A protein surface that combines an exposed strand edge, greasy side chains and charged groups poses a mixed chemical problem: a binder must pay for the water it displaces with suitable partners for each. The target here was a bacterial putative restriction endonuclease domain-containing protein, and the binder was a 93-residue miniprotein. All structures and binding outcomes described below were computed, not measured.

Target sequence: MAIDTLTPLEQRIELSGISWETYERLLAELRDRRLRLTYYRGNLEIMAPSPEHEFYKKIIGRFVETLAEELKVKIYPLGSTTFKRPELSGVEPDECFYIQNRRSVQGKKRLDLNTDPPPDLVIEIDITSSSENRLAVYADLEVLEVWRYDGKFLKIYQLQNRQYIQVHESLAFPEVAITEIAQFLQQAMDANIDYLDLIRSFRQWIESQVQE

Starting binder: SKDLEIPPKPDELKTVLGILREMIDAVKDPDKKKKLQEALAALEAAGPGLTTKDIVNALKDVSPEIAAEMKNFAKMIMGFPIGTIKIDMSGLQ

Folding the sequences together gives this model.
């Protein structure tokens, strides 16, 4: 009985009533730990990712790169870079990509969040619980598109009038039925499926999507 | 359990006691707050080698709620399993 074995998918603490100064102190003190911090207006989430969480963020990031390569879209990945609005919010995405904003940040060793734009695309792995505060932070940052994978469905959210609306077509890759990527993600944990063979089958699928 | 008898590393203990201070600062009942401040001062004076059990025991008779929350926070910082836990510091009385 998996529940009785106390092997949780990931670990998470949410603290409310936390000051910005305390968030920044914890972010600095915990920077060498495998912990993801999210702060939104007094609410601090500290999450320790599972191997499953890490795997999904890696493979979805690889799928975005494969899409970009096959569709000849120029991208610049910044992974789990911390983005902040001082005194207000802070977040580490699971993956992030600069596309339209690519030229504004490419080659920089450090970003100035007062002058540099946000990523165009953020990936969120949400296999154990809702990340509603994380969407609120991305809205504050004006991230145009967020992909959220919950372990079964891949959903696309786009920022419209300061709110995220679920949509069916990606702004980043409009030529491809992005929500159908979930069929490949569902195979990713199958012990009988080779990781690189899965990437190859995904690439072939992309080609079928654009050959009309 | 045995996890509670393992002392946090010095930097982990600093982080745990720092969050405890923030929780205590949010307490509104002045008598409860004073007792928790005294417990924190005793923990800080005891210094290295404190276990999570020591921290819990210092707090549980004053605030079982804060003691339980600090137990889970310390376990997470030390890498022990906790599941998903919510702590509302603004609701402290």
């Amino acid at each position: 009985m998996a529940i009785d074995t106390l092997t949780p998918l990931e670990q998470r603490i949410e603290l409310s009533g936390i000051s910005w100064e305390t968030y920044e102190r914890l972010l600095a003190e915990l920077r060498d730990r495998r912990l993801r911090l999210t702060y939104y207006r007094g609410n601090l989430e500290i999450m320790a990712p599972s191997p499953e969480h890490e795997f999904y963020k890696k493979i979805i990031g690889r799928f975005v790169e494969t899409l970009a390569e096959e569709l000849k879209v120029k991208i610049y990945p910044l992974g789990s870079t911390t983005f902040k609005r001082p005194e207000l919010s802070g977040v580490e995405p699971d993956e992030c990509f600069y596309i339209q904003n690519r030229r504004s940040v490419q080659g920089k060793k450090r970003l100035d969040l007062n002058t540099d734009p946000p990523p165009d695309l953020v990936i969120e792995i949400d296999i154990t619980s809702s990340s509603e505060n994380r969407l609120a932070v991305y809205a504050d940052l004006e991230v145009l598109e967020v992909w959220r994978y919950d372990g079964k469905f891949l959903k696309i959210y786009q920022l419209q009038n300061r709110q995220y609306i679920q949509v069916h077509e990606s702004l980043a890759f409009p030529e491809v039925a992005i929500t159908e990527i979930a069929q490949f993600l569902q195979q990713a944990m199958d012990a009988n499926i080779d990781y690189l063979d899965l990437i190859r089958s995904f690439r072939q699928w992309i080609e079928s999507q654009v050959q009309e | 359990s045995k996890d509670l008898e393992i002392p946090p590393k010095p930097d982990e203990l600093k982080t745990v006691l720092g969050i405890l201070r923030e929780m205590i600062d949010a307490v509104k009942d002045p008598d409860k707050k004073k007792k928790l401040q005294e417990a924190l001062a005793a923990l800080e004076a005891a210094g290295p080698g404190l276990t999570t059990k020591d921290i819990v025991n210092a707090l549980k008779d004053v605030s079982p709620e804060i003691a339980a929350e600090m137990k889970n926070f310390a376990k997470m910082i030390m890498g022990f399993p906790i599941g998903t836990i919510k702590i509302d510091m603004s609701g402290l009385q």

In the starting model, a short binder strand paired with the target's backbone from R12 to S16. Binder helix 4 lay over target I13, L30 and I46, while helix 1 ran alongside the target from T22 to R33. Each mutant was compared with the running best, initially this design.

## Mutant 1: I87→K

The binder strand mutation I87→K left predicted affinity about the same and was not kept. Isoleucine had rested against target L15 and made backbone hydrogen bonds with E14 and S16. The binder shifted, and lysine lay against target T128 and S129 instead. A similar outcome can thus conceal a different arrangement.

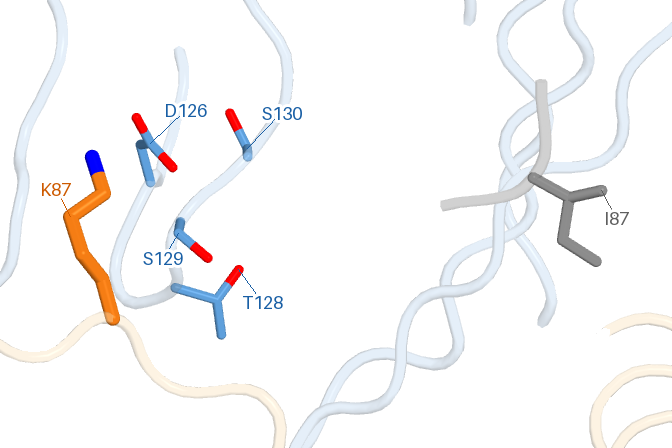
I87→K near target D126, T128, S129 and S130, with the old binder overlaid on the new pose, the old side chain gray, the new one orange and target residues blue. Dashes in these pictures mark polar contacts in a single prediction; the text follows the consensus of the predictions, so the two can differ.

## Mutant 2: F73→N

With F73→N in binder helix 4, predicted affinity fell sharply. The phenylalanine ring had touched target I13, whereas the mutant could not be placed reliably on the target. A small polar amide was probably a poor substitute for a ring against this nonpolar surface.

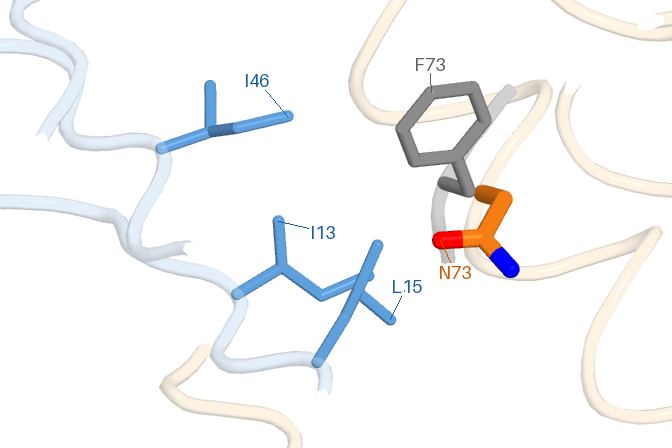
F73→N with target I13, L15 and I46.

## Mutant 3: I85→M

A binder carrying I85→M in its strand was predicted to bind worse. Both residues made the same backbone hydrogen bonds with target R12 and E14. Elsewhere, binder E12 stopped leaning on target R33, but the contacts gave no clear explanation for the decline.

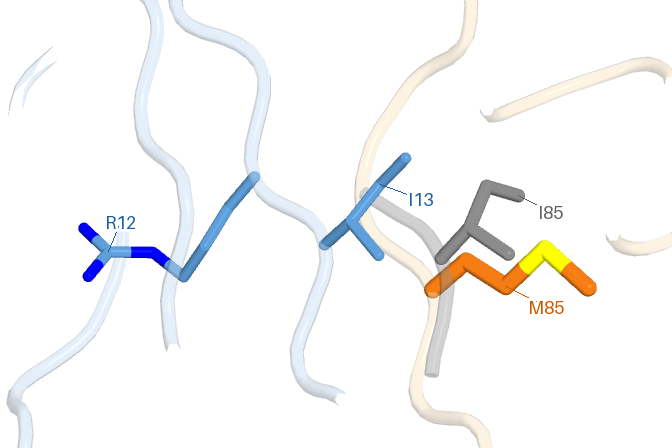
I85→M beside target R12 and I13.

## Mutant 4: T15→Y

T15→Y, in binder helix 1, lowered predicted affinity. Threonine had hydrogen-bonded to target E29; tyrosine instead lay against L30, D32 and R33. Binder I19 also lost contact with target L26, suggesting that the bulky ring disturbed the seating of the helix.

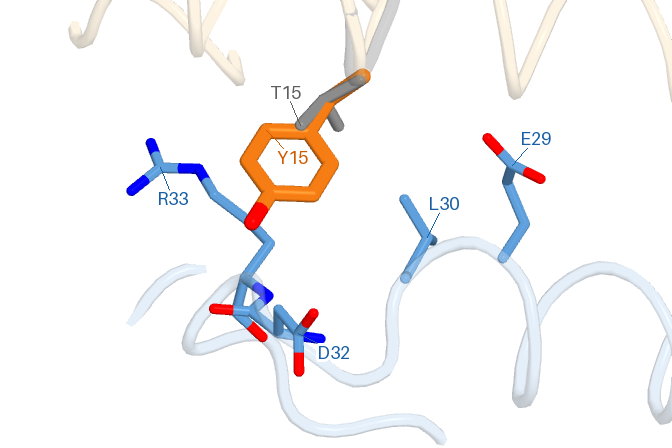
T15→Y among target E29, L30, D32 and R33, with the old binder superimposed on the new pose.

## Mutant 5: I85→K

The strand mutation I85→K made little difference to predicted affinity and was set aside. The binder moved, and lysine kept neither the backbone bonds to target R12 and E14 nor any other steady contact. New contacts elsewhere, including binder I19 with target I18 and binder F73 with target L15, may have compensated.

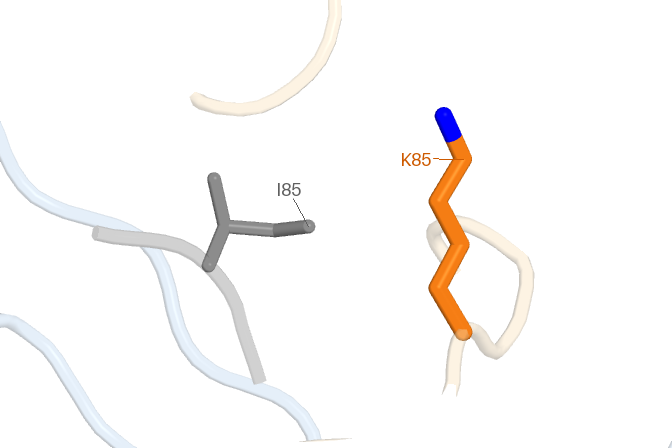
I85→K with the old binder overlaid on the new pose and no target residue near enough to draw.

## Mutant 6: P81→L

After P81→L, in the loop preceding the binder strand, the design was predicted to bind far worse. Proline had only grazed target Q11, yet the mutant had no dependable binding pose. So slight a contact did not explain the loss, although an altered loop shape was one possibility.

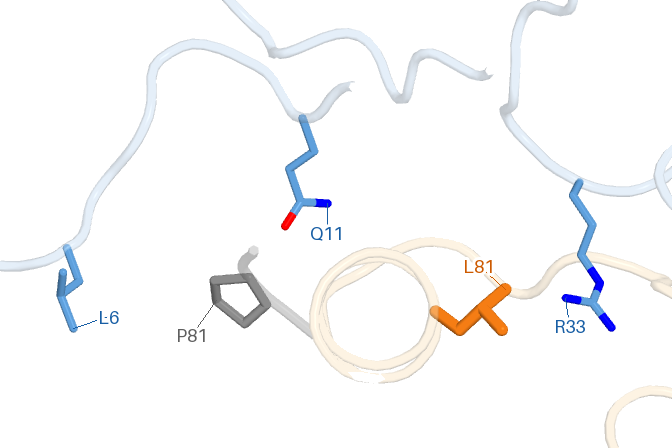
P81→L placed on the earlier pose, near target L6, Q11 and R33.

## Mutant 7: I77→E

I77→E in binder helix 4 caused a large fall in predicted affinity. Isoleucine had pressed against target L30 and formed a backbone hydrogen bond with R33. No trustworthy pose emerged for the mutant, plausibly because covering a leucine with a carboxylate carries a high cost in lost hydration.

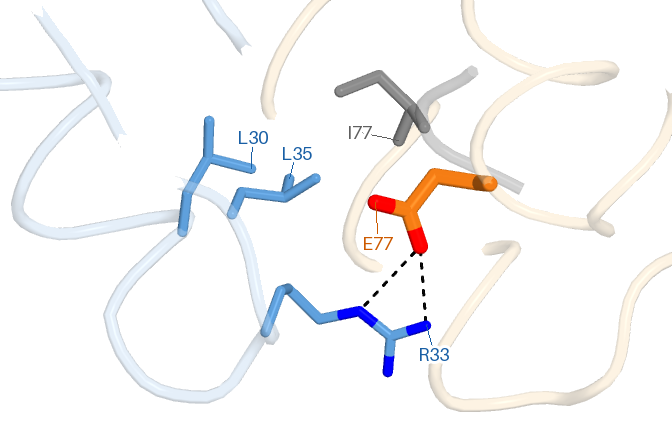
I77→E with target L30, R33 and L35.

## Mutant 8: I82→R

The binder loop mutant I82→R was predicted to bind much worse. Isoleucine had nestled against target Q11 and I13, with a backbone hydrogen bond to Q11. The mutant's placement was uncertain, but a long, charged arginine seemed ill suited to covering I13.

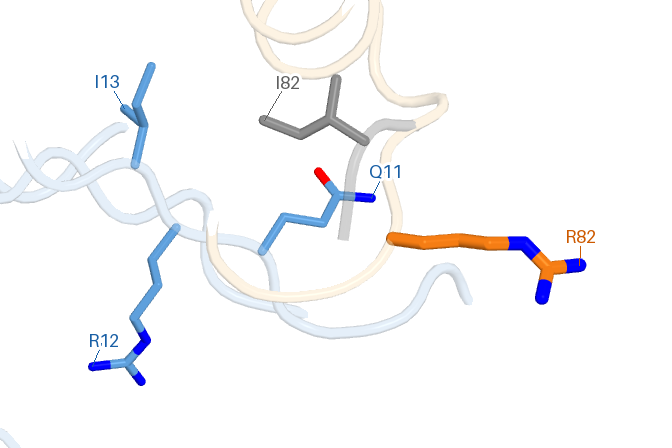
I82→R alongside target Q11, R12 and I13.

## Mutant 9: E22→L

With E22→L in binder helix 1, predicted affinity rose greatly. Glutamate had touched and hydrogen-bonded to target T22, whereas leucine settled against R25 and L26. Target L26 and the hydrocarbon stem of R25 probably suited a nonpolar partner.

Nearby, binder D25 gained a salt bridge to target R25. Binder T15 switched its hydrogen bond from target E29 to R33, while binder E12 lost its contacts with that arginine. This mutant became the running best.

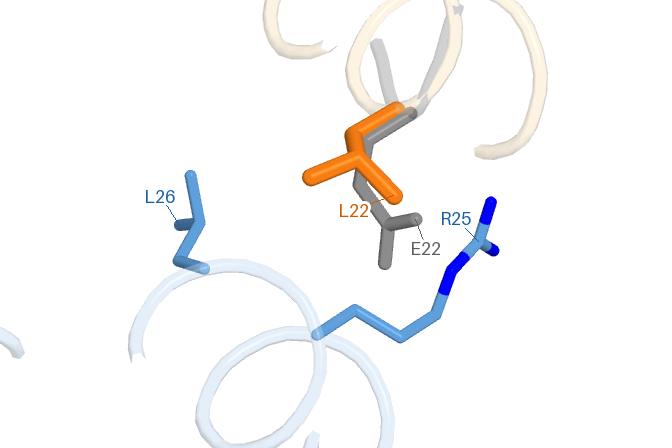
E22→L against target R25 and L26, with the old binder superimposed on the new pose.

## Mutant 10: M76→E

When M76→E was made in binder helix 4, predicted affinity dropped steeply. Methionine had fitted among target Q11, R12, I13, L35 and I46, and the glutamate mutant could not be positioned with confidence. This largely nonpolar site probably offered too little to offset burying a charge.

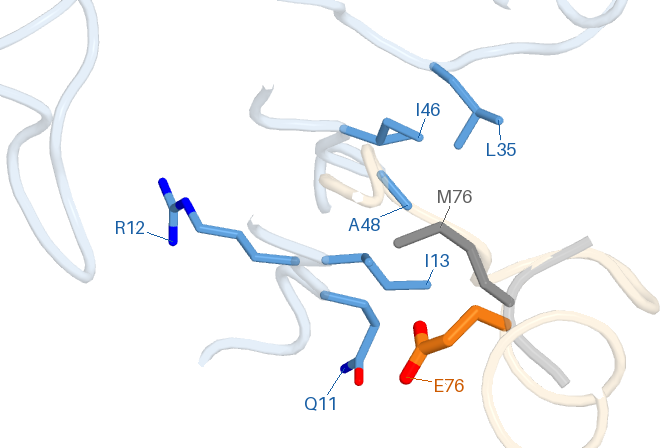
M76→E placed on the earlier pose, among target Q11, R12, I13, L35, I46 and A48.

## Mutant 11: D3→E

D3→E, in the binder's N-terminal loop, left predicted affinity essentially unchanged and was not carried forward. Neither residue held a steady contact with the target, so lengthening the side chain at constant charge presumably mattered little.

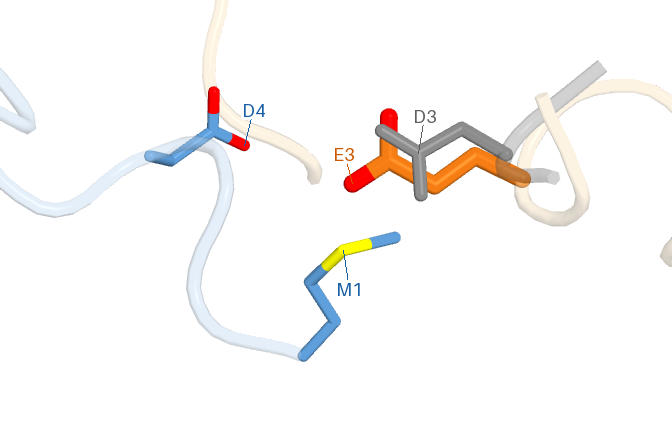
D3→E near target M1 and D4.

## Mutant 12: D11→Y

The helix 1 mutant D11→Y was predicted to bind worse than the running best. Aspartate had formed a salt bridge with target R33, while tyrosine simply rested against it. In this design, the new contact apparently did not repay the lost charge pairing.

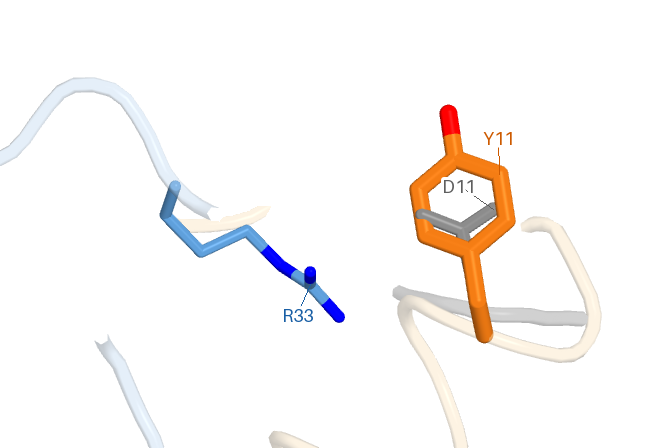
D11→Y beside target R33.

## Mutant 13: E69→F

E69→F in binder helix 4 raised predicted affinity. Glutamate had lacked a steady partner, but phenylalanine reached target I13, L15 and I46, probably shielding this hydrophobic patch from water. Binder F73 and I87 gave up their contacts with target I13, while binder I19 gained contacts with target L26, E29 and L30. The mutation joined E22→L in the running best.

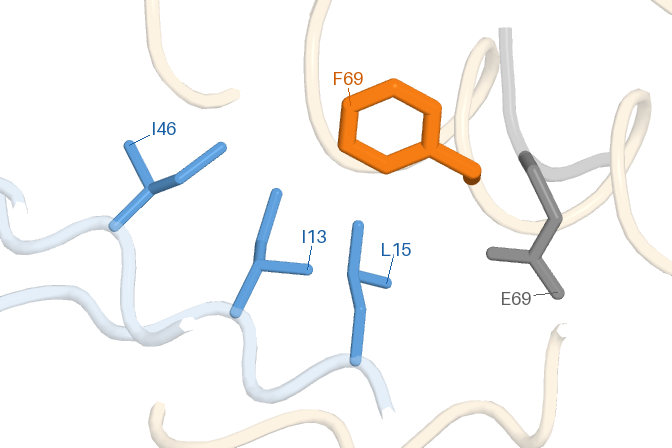
E69→F with target I13, L15 and I46.

## Mutant 14: D11→F

With D11→F in helix 1, the binder was predicted to bind about as well as before, and aspartate was retained. The ring lay against target R33, replacing a salt bridge and a backbone hydrogen bond. The salt bridge therefore appeared dispensable here. The contacts did not explain why tyrosine had fared worse, and the two rings were tested in different backgrounds.

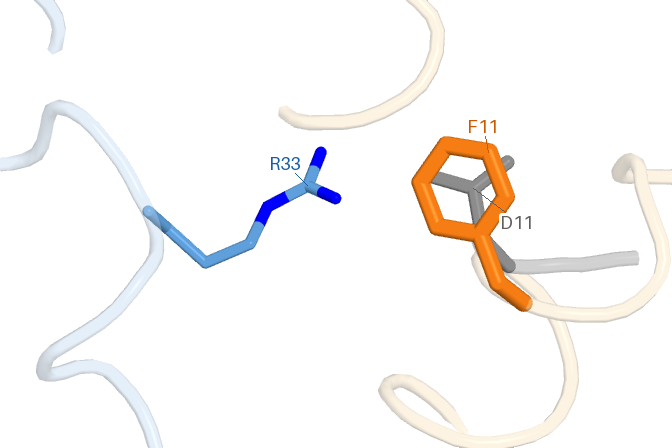
D11→F next to target R33.

## Mutant 15: P81→Y

The binder loop mutation P81→Y produced no appreciable change in predicted affinity and was not adopted. Where proline had brushed target Q11, tyrosine lay against both L9 and Q11. Binder F80 gained a backbone hydrogen bond to target Q11, while binder M76 lost touch with it. Proline was thus not essential in this background, so its removal alone may not account for the leucine result.

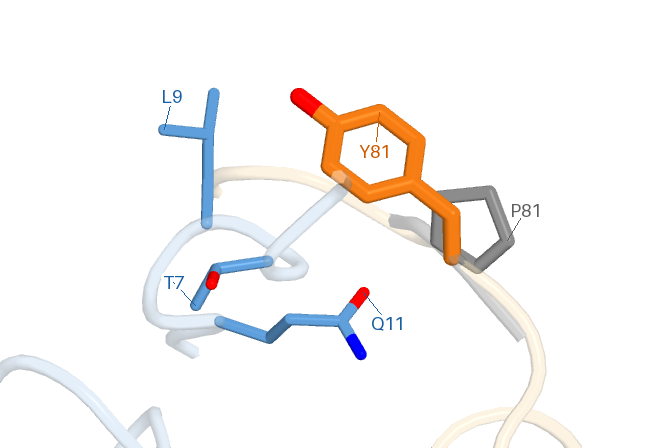
P81→Y near target T7, L9 and Q11.

## The final design and its interface

The best design overall was mutant 13, which carried E22→L and E69→F and was predicted to bind far better than the start, with a confidently modelled interface.

Final binder: SKDLEIPPKPDELKTVLGILRLMIDAVKDPDKKKKLQEALAALEAAGPGLTTKDIVNALKDVSPEIAAFMKNFAKMIMGFPIGTIKIDMSGLQ

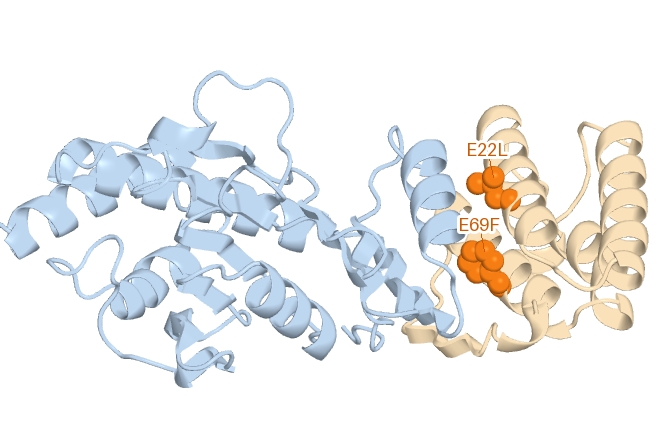
The final complex, with the target pale blue, the binder pale orange and side chains that differ from the start as orange spheres.

The predictions favored nonpolar cover for two target regions: binder L22 and I19 around target L26, and binder F69 and M76 over target I13 and I46. They also favored keeping hydrophobic residues at binder positions 73, 77 and 82. Binder residues 83 to 89 supplied backbone pairing with target R12, E14 and S16, although side-chain preferences along that stretch were less clear. Near target R33, binder threonine 15 was preferred to tyrosine, and neither aromatic residue improved on aspartate 11.

The changes most strongly disfavored were asparagine at binder position 73, glutamate at 76 or 77, arginine at 82 and leucine at 81. Predicted affinity rose where a glutamate within reach of a greasy target patch gave way to a hydrophobic side chain.